Shaping a nanobody against ribosomal protein uL23

How can a binder cover a surface where charged side chains sit beside aromatic and aliphatic ones? Burying the nonpolar groups is favorable, but burying a charge without a partner is costly. This site on the large ribosomal subunit protein uL23 from Chthonomonas poses that problem.

Target: MRDPHEIIERPLLTEKTNAQAGLNKYHFRVRLDANKFEIAQAIQTIYAHQGVKVLSVNTMRVKGKKRRALVRGGKPGYSPTWKKAIVTTDRPLTLFEGV

Starting nanobody: DVQLQASGGGSVQAGGSLRLSCVASQNLSEFWSVGWYRQVPGSQRERVALIWFGLTFYAGSVEGRFTISRDNAKNSIYLQMNNLKPEDSAVYYCRARNGRSYWGQGTQVTVSS

This is the structural model for those sequences.
């Protein structure tokens, strides 16, 4: 099995995703070639210390957006297509912990 | 476009300590994860330690002995290596990832018994 952190690239933090956290639904950017079973297993591995069980995973492809220039005087570019996963858990999940 | 400069390697006796440093040319706070990997000639590069969105993860062989940390103000990633063993001898690479993966040039660690 591939490294869970190569499968789960980052959590997605928007106002919509914050509202859905109250429903135990969490949004992640994942590898484009990841399937739902890999995603569920990776989340349970990454957050194993919280005892979370993944109840479902829904995936969708997201088309790239026009990006603002990241450097002064640079041209805006288009981000590549990426995959989003919405993961529903059996209990609240803490996505970040301070160290 | 992002450059990582690793340092702090060297030779040390078993039981000793070393601290590796990795300086990024750009803002580390924009990366999704930062980590340390190591490679012995003829083997695949293995993950030693990772910081991913405030969570830390270690290879079982180094847990309790190694500590990864980062300092965003200095754009630096550290690996504190305590109680070193001969099997820890390898080239250590820092990595930063944000959809793309950026690697340091490596720093040699040699642990003698």
């Amino acid at each position: 099995m591939r490294d869970p952190h190569e499968i789960i690239e980052r959590p997605l933090l928007t106002e919509k995703t914050n509202a859905q956290a109250g429903l135990n639904k969490y949004h992640f950017r994942v590898r484009l070639d990841a399937n739902k079973f890999e995603i569920a297993q990776a989340i349970q591995t990454i957050y194993a210390h919280q005892g979370v069980k993944v109840l479902s995973v829904n995936t969708m492809r997201v088309k790239g957006k026009k990006r603002r220039a990241l450097v002064r005087g640079g041209k805006p570019g288009y981000s590549p297509t990426w995959k989003k996963a919405i993961v529903t858990t059996d209990r609240p999940l803490t996505l970040f912990e301070g160290v | 476009d992002v450059q990582l400069q690793a340092s702090g390697g060297g030779s040390v006796q078993a039981g000793g300590s070393l601290r590796l440093s990795c300086v990024a040319s750009q803002n580390l706070s924009e990366f999704w994860s930062v980590g340390w990997y190591r490679q012995v000639p003829g083997s695949q590069r293995e993950r030693v330690a990772l910081i991913w969105f405030g969570l830390t993860f270690y290879a079982g062989s180094v847990e309790g002995r190694f500590t990864i940390s980062r300092d965003n103000a200095k754009n630096s990633i550290y690996l504190q290596m305590n109680n070193l063993k001969p099997e820890d001898s390898a080239v250590y690479y820092c990595r930063a990832r944000n959809g793309r993966s950026y690697w340091g040039q490596g720093t040699q660690v040699t642990v003698s018994s």

Nothing here is measured: all structures and changes in binding are computed. Numbering is sequential along each chain and follows no antibody scheme. Each trial makes replacements in the binder and is compared with the current lead, initially the starting nanobody.

What does F to R at position 57 do, where the CDR2 phenylalanine rests against target H5 and I46? It is predicted to boost binding. Arginine stays against H5 and adds a hydrogen bond to the I46 backbone, which probably outweighs small losses elsewhere. This design becomes the current lead.

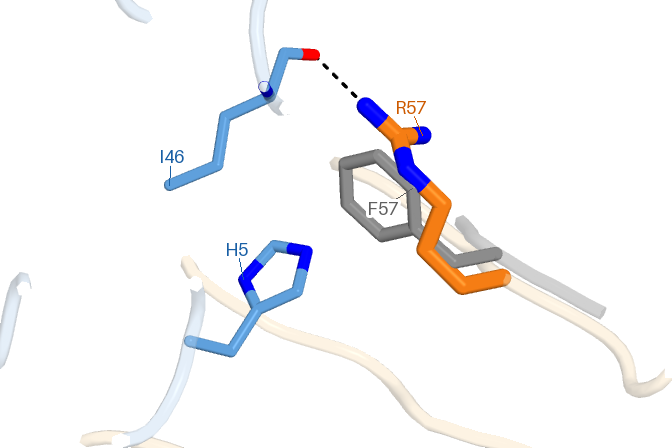
F to R at position 57 near target H5 and I46, with the old side chain gray, the new one orange and target residues blue. Dashes in these pictures mark polar contacts in a single prediction; the text goes by what most predictions agree on, which may be fewer bonds.

What about W to Y at position 52 with F to Y at position 53? In CDR2, the tryptophan touches target H5, I8, E9, P11 and I46 and hydrogen-bonds to the E9 backbone, while the phenylalanine meets target R10, P11 and F96. Predicted affinity falls sharply, and no reliable binding arrangement emerges. Tyrosine may be unable to replace the broad indole, though either replacement could be responsible.

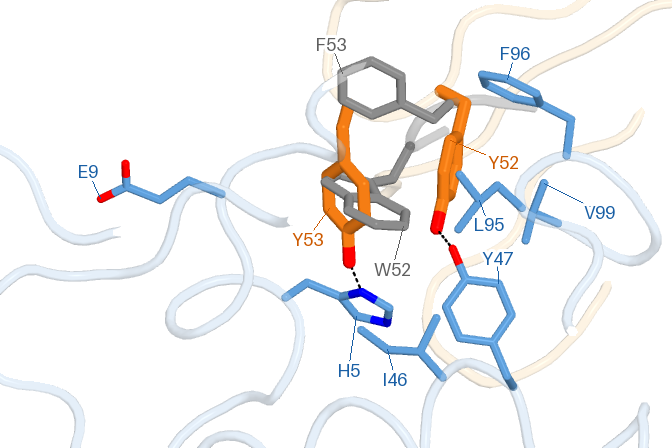
W to Y at position 52 and F to Y at position 53, with target H5, E9, I46, Y47 and F96.

How does R to H at position 57 fare, given that arginine touches target H5 and bonds to the target's I46 backbone? The predicted effect is negative. Histidine keeps the H5 contact but loses the hydrogen bond, probably for lack of reach.

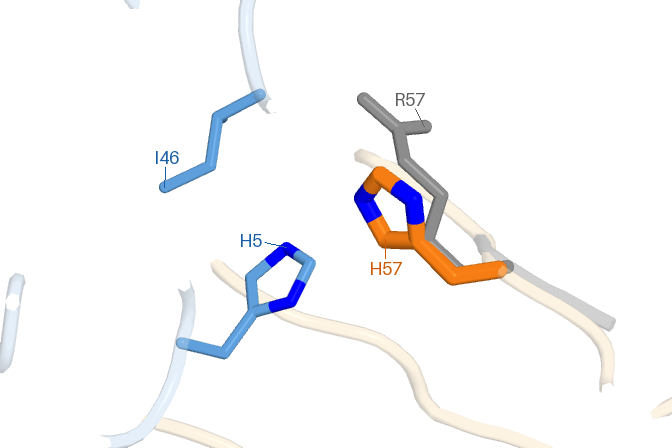
R to H at position 57, with target H5 and I46.

What follows from F to V at position 53, whose ring lies against target R10, P11 and F96? Predicted affinity is essentially unchanged, and the current lead stays. Valine gives up R10 but still meets P11 and F96, suggesting that a smaller nonpolar group suffices.

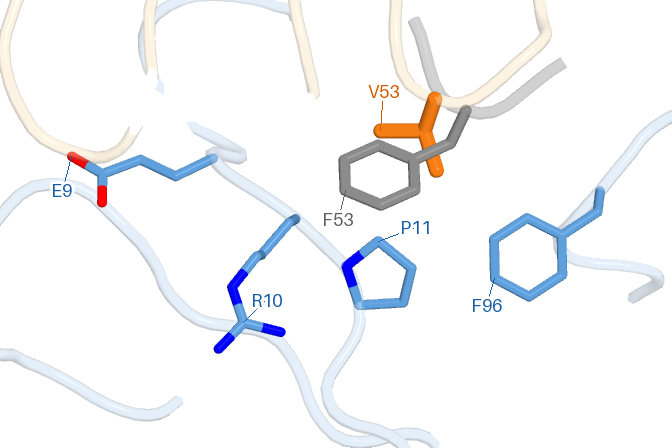
F to V at position 53, with target R10, P11 and F96.

Consider L to R at position 55 with R to W at position 95: what happens when the leucine touches target E97 and the CDR3 arginine forms a salt bridge with target E6? The pair is expected to hurt badly, leaving no dependable model of the complex. Removing the charge that faces E6 is a plausible cause, but the replacements cannot be separated.

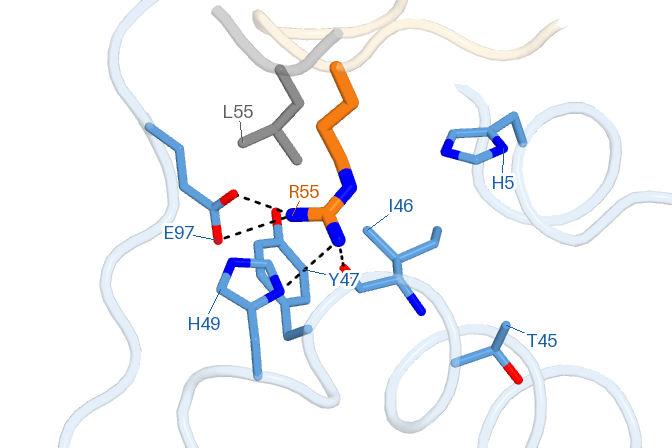
L to R at position 55, with target I46, Y47, H49 and E97.

How about R to K at position 95 with R to P at position 97? Both arginines pair with target E6, and the second also bridges to target E9 and bonds to the target's H5 backbone. Predicted affinity is far lower, with no convincing placement of the binder. Lysine conserves charge, whereas proline removes it and constrains the backbone, making proline the likelier but unproven cause.

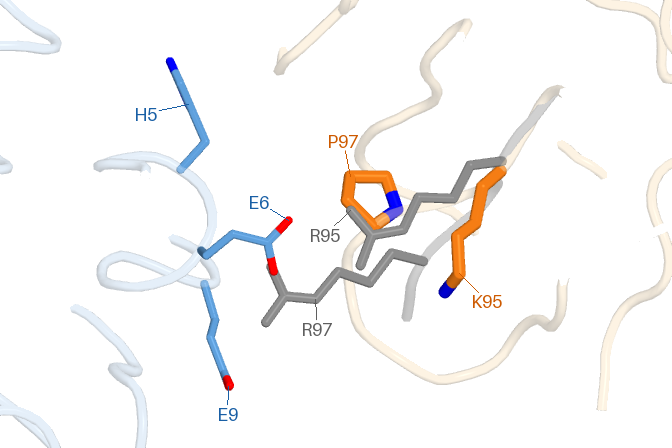
R to K at position 95 and R to P at position 97, overlaid on the earlier design's pose, with target H5, E6 and E9.

What does L to Q at position 50 do to a CDR2 residue seated against target H5? It is predicted to diminish binding. Glutamine only grazes H5, and although binder R57 gains a salt bridge with target D3, binder W52 loses target P11. Leucine's nonpolar branch probably fits the histidine ring better.

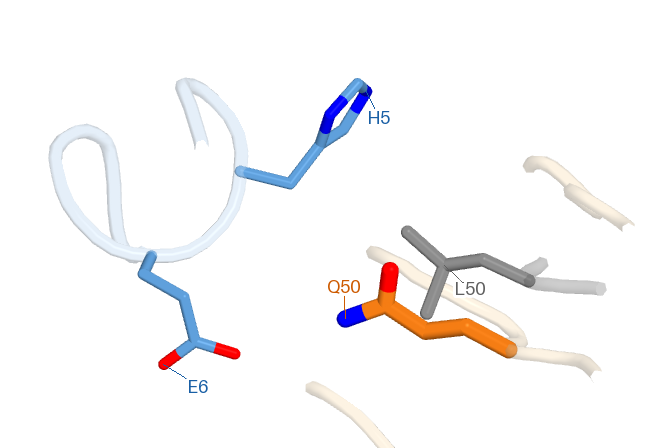
L to Q at position 50, with target H5 and E6.

Where does L to D at position 55 lead, with the leucine resting on target E97? Predicted affinity falls. Aspartate hardly reaches E97, and bringing like charges together is probably unfavorable too.

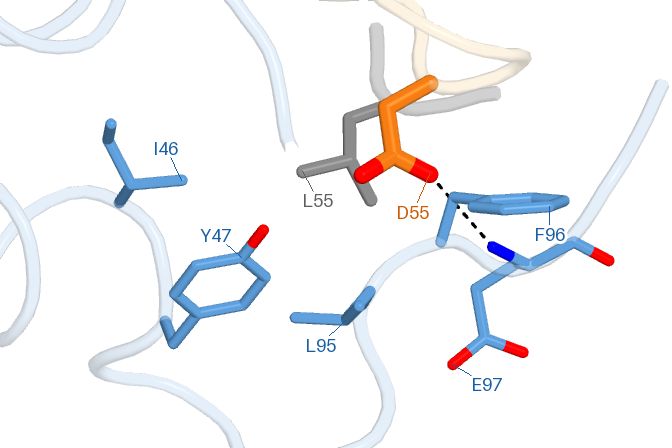
L to D at position 55, with target Y47, F96 and E97.

What comes of R to F at position 57 with R to L at position 97? The former arginine bonds to the target's I46 backbone, and the latter engages target H5, E6 and E9. The predicted effect is strongly negative, and the binder finds no trustworthy position. The starting design docks with F57, which points to leucine at 97, unable to pair with the glutamates.

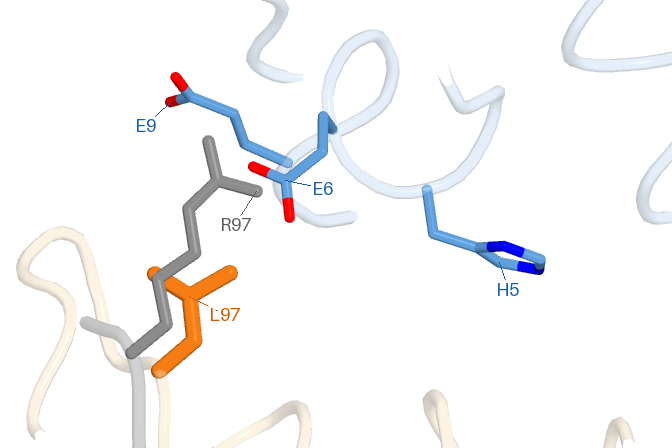
R to L at position 97, with target H5, E6 and E9.

What is the effect of W to D at position 32, where the CDR1 tryptophan spans target E9, R10 and R29? Predicted affinity drops steeply. Aspartate forms a salt bridge with R10 but leaves E9 and R29, and binder W52 loses its hold on target E9 and P11. An ion pair apparently cannot replace the ring's broad cover.

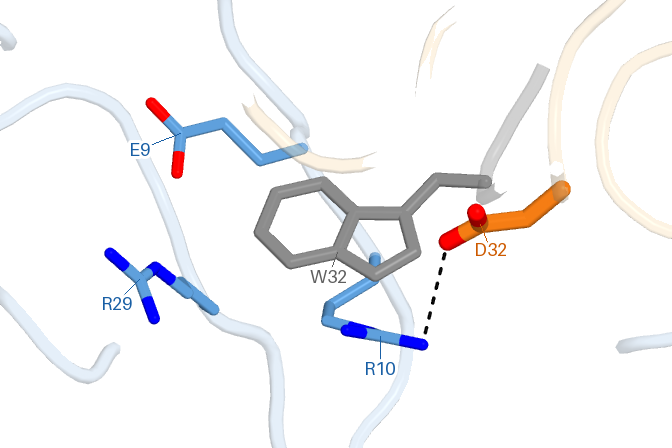
W to D at position 32, with target E9, R10 and R29.

And W to F at position 32, starting from the same contacts with target E9, R10 and R29? This is expected to hurt, though less severely than aspartate. Phenylalanine touches only R10, so ring size seems to matter as well as aromatic character.

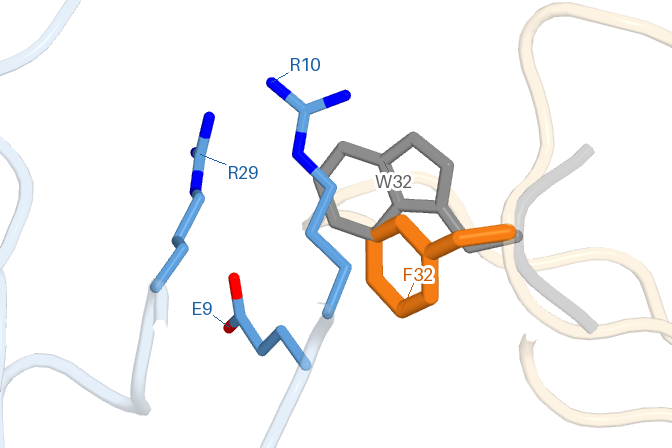
W to F at position 32, with target E9, R10 and R29.

What happens with L to Y at position 55 and T to V at position 56? The leucine touches only target E97, and the threonine has no lasting target contact. Predicted affinity rises, and the pair enters the current lead. Tyrosine nestles among target Y47, H49, L95, F96 and E97 and hydrogen-bonds to target Q50 and the T94 backbone. Binder F53 also gains a backbone hydrogen bond with target E97. Valine stays clear of the target, so tyrosine is the likelier contributor, though it is not tested alone.

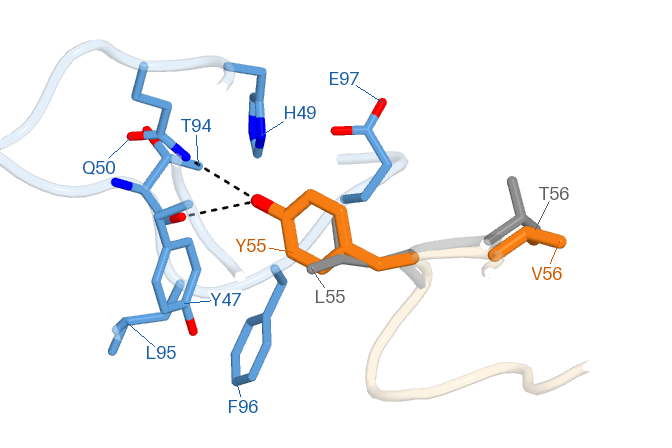
L to Y at position 55 and T to V at position 56, with target Y47, H49, Q50 and T94 through E97.

How does W to Y at position 32 combine with R to F at position 97? The tryptophan covers target E9, R10 and R29, and the arginine bonds to target H5, E6 and E9. Predicted affinity is lower. Tyrosine misses R29, while phenylalanine leans on E6 without any of arginine's polar bonds. Either loss could explain the result.

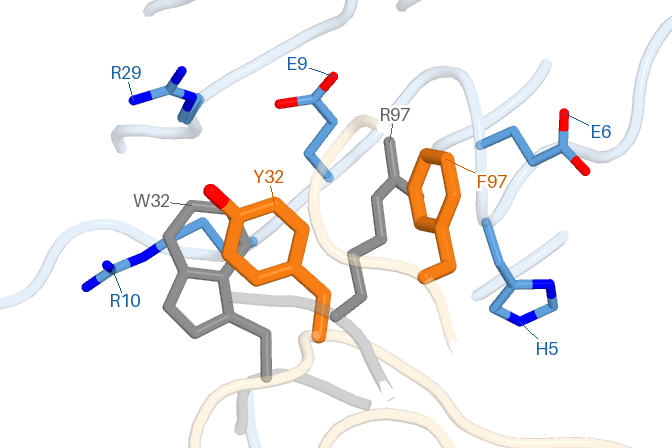
W to Y at position 32 and R to F at position 97, with target H5, E6, E9, R10 and R29.

What does Y to S at position 55 do, where the tyrosine lies among target Y47, H49 and L95 through E97 and bonds to target Q50 and T94? It is predicted to diminish binding. Serine merely brushes E97, its hydroxyl evidently too close to the binder backbone to reach those partners. Since binder V56 remains, this supports a contribution from tyrosine itself.

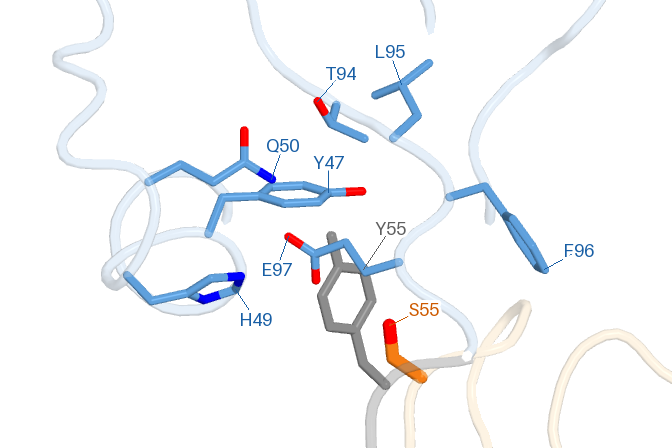
Y to S at position 55, with target Y47, H49, Q50 and T94 through E97.

What about L to T at position 50 with G to P at position 54? The leucine meets target H5, and the glycine skims target E97. The predicted effect is strongly negative. Threonine loses H5, proline only grazes target L95 through E97, and the binder shifts, breaking the salt bridge between its framework R47 and target D3. Lost packing, a distorted CDR2 turn or both may be responsible.

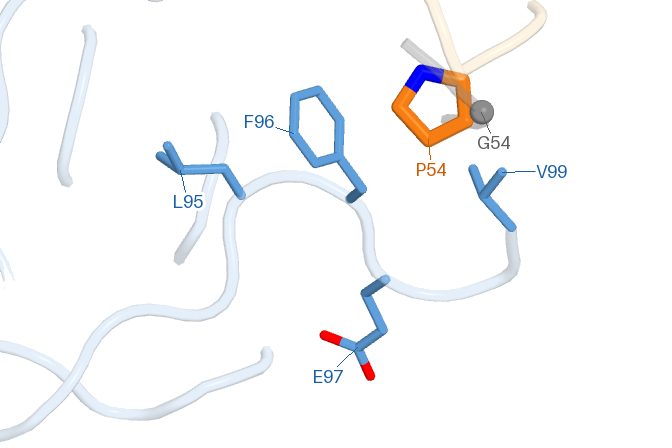
G to P at position 54, with target L95, F96 and E97.

What follows from W to N at position 52 with Y to H at position 55? The tryptophan covers the target patch around H5, P11 and I46, and the tyrosine occupies the one around H49 and F96. Predicted affinity plunges, and no credible complex forms. Shrinking both side chains probably removes too much buried surface, although their shares are unknown.

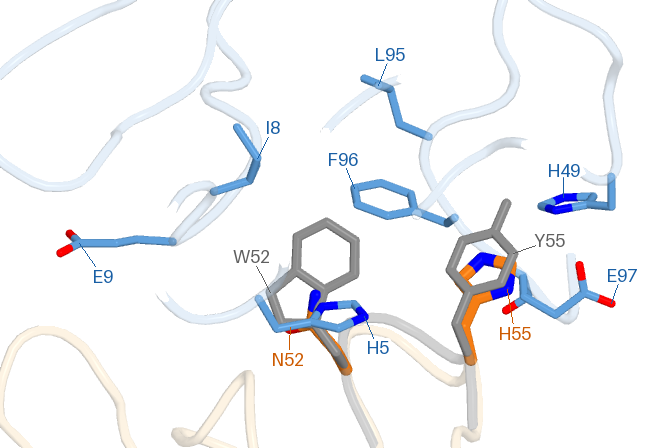
W to N at position 52 and Y to H at position 55, overlaid on the earlier design's pose, with target H5, I8, E9, H49 and F96.

How does Y to I at position 55 fare with R to H at position 95? The tyrosine bonds to target Q50 and T94, and the arginine pairs with target E6. The combination is expected to hurt greatly. Isoleucine retains only target Y47 and E97, histidine makes no stable contact, and binder R97 loses its bridge to target E9. Weakening two separate regions likely explains the size of the effect.

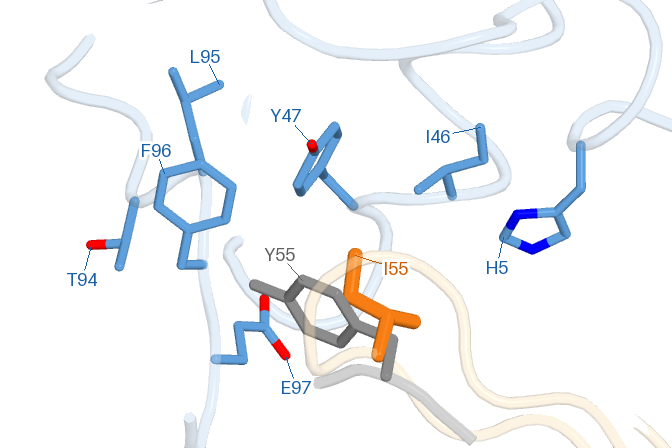
Y to I at position 55, with target Y47 and T94 through E97.

What results from R to K at position 97 with G to Q at position 99? The arginine bridges target E6 and E9 and bonds to the target's H5 backbone, while the glycine lightly touches target R29. The predicted effect is positive, and both replacements are kept. Lysine retains only the E9 salt bridge, and glutamine still just grazes R29. These contacts do not explain the gain, and neither replacement can be credited alone.

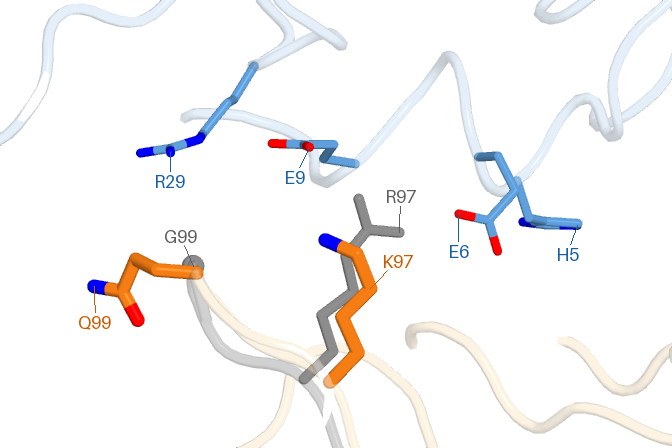
R to K at position 97 and G to Q at position 99, with target H5, E6, E9 and R29.

That design is the best overall. It carries Y55, V56, R57, K97 and Q99, and its predicted binding is far stronger than at the start, with a confidently modelled interface.

Final nanobody: DVQLQASGGGSVQAGGSLRLSCVASQNLSEFWSVGWYRQVPGSQRERVALIWFGYVRYAGSVEGRFTISRDNAKNSIYLQMNNLKPEDSAVYYCRAKNQRSYWGQGTQVTVSS

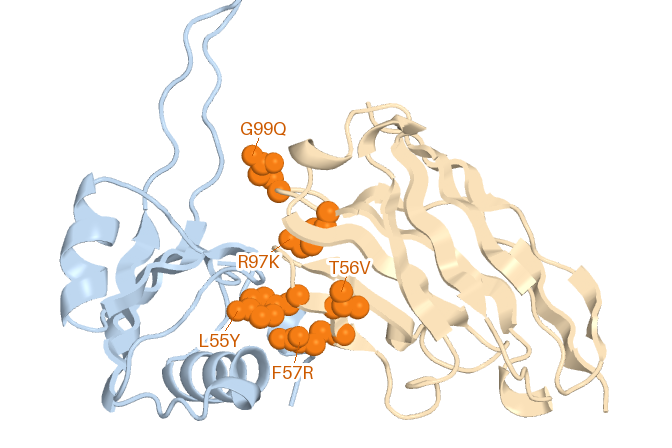
The final complex, with the target pale blue, the binder pale orange and side chains that differ from the start as orange spheres.

For this target, the predictions favor large aromatics flanked by positive charges. On the binder, they favor tryptophan at 32 across target E9, R10 and R29, tryptophan at 52 over the patch around target P11 and I46, and tyrosine at 55 to combine packing with hydrogen bonds to target Q50 and T94. Binder position 50 suits leucine against target H5, while 53 accepts phenylalanine or valine. Arginine at 57 reaches the target's I46 backbone, and arginine at 47, arginine at 95 and lysine at 97 answer target D3, E6 and E9, respectively.

The predictions disfavor smaller side chains at binder position 32, short polar or acidic ones at 55, and glutamine at 50. With less certainty, because these replacements come in pairs, they also argue against replacing binder W52, removing the positive charge at 95 or 97, and placing proline at 54 or 97.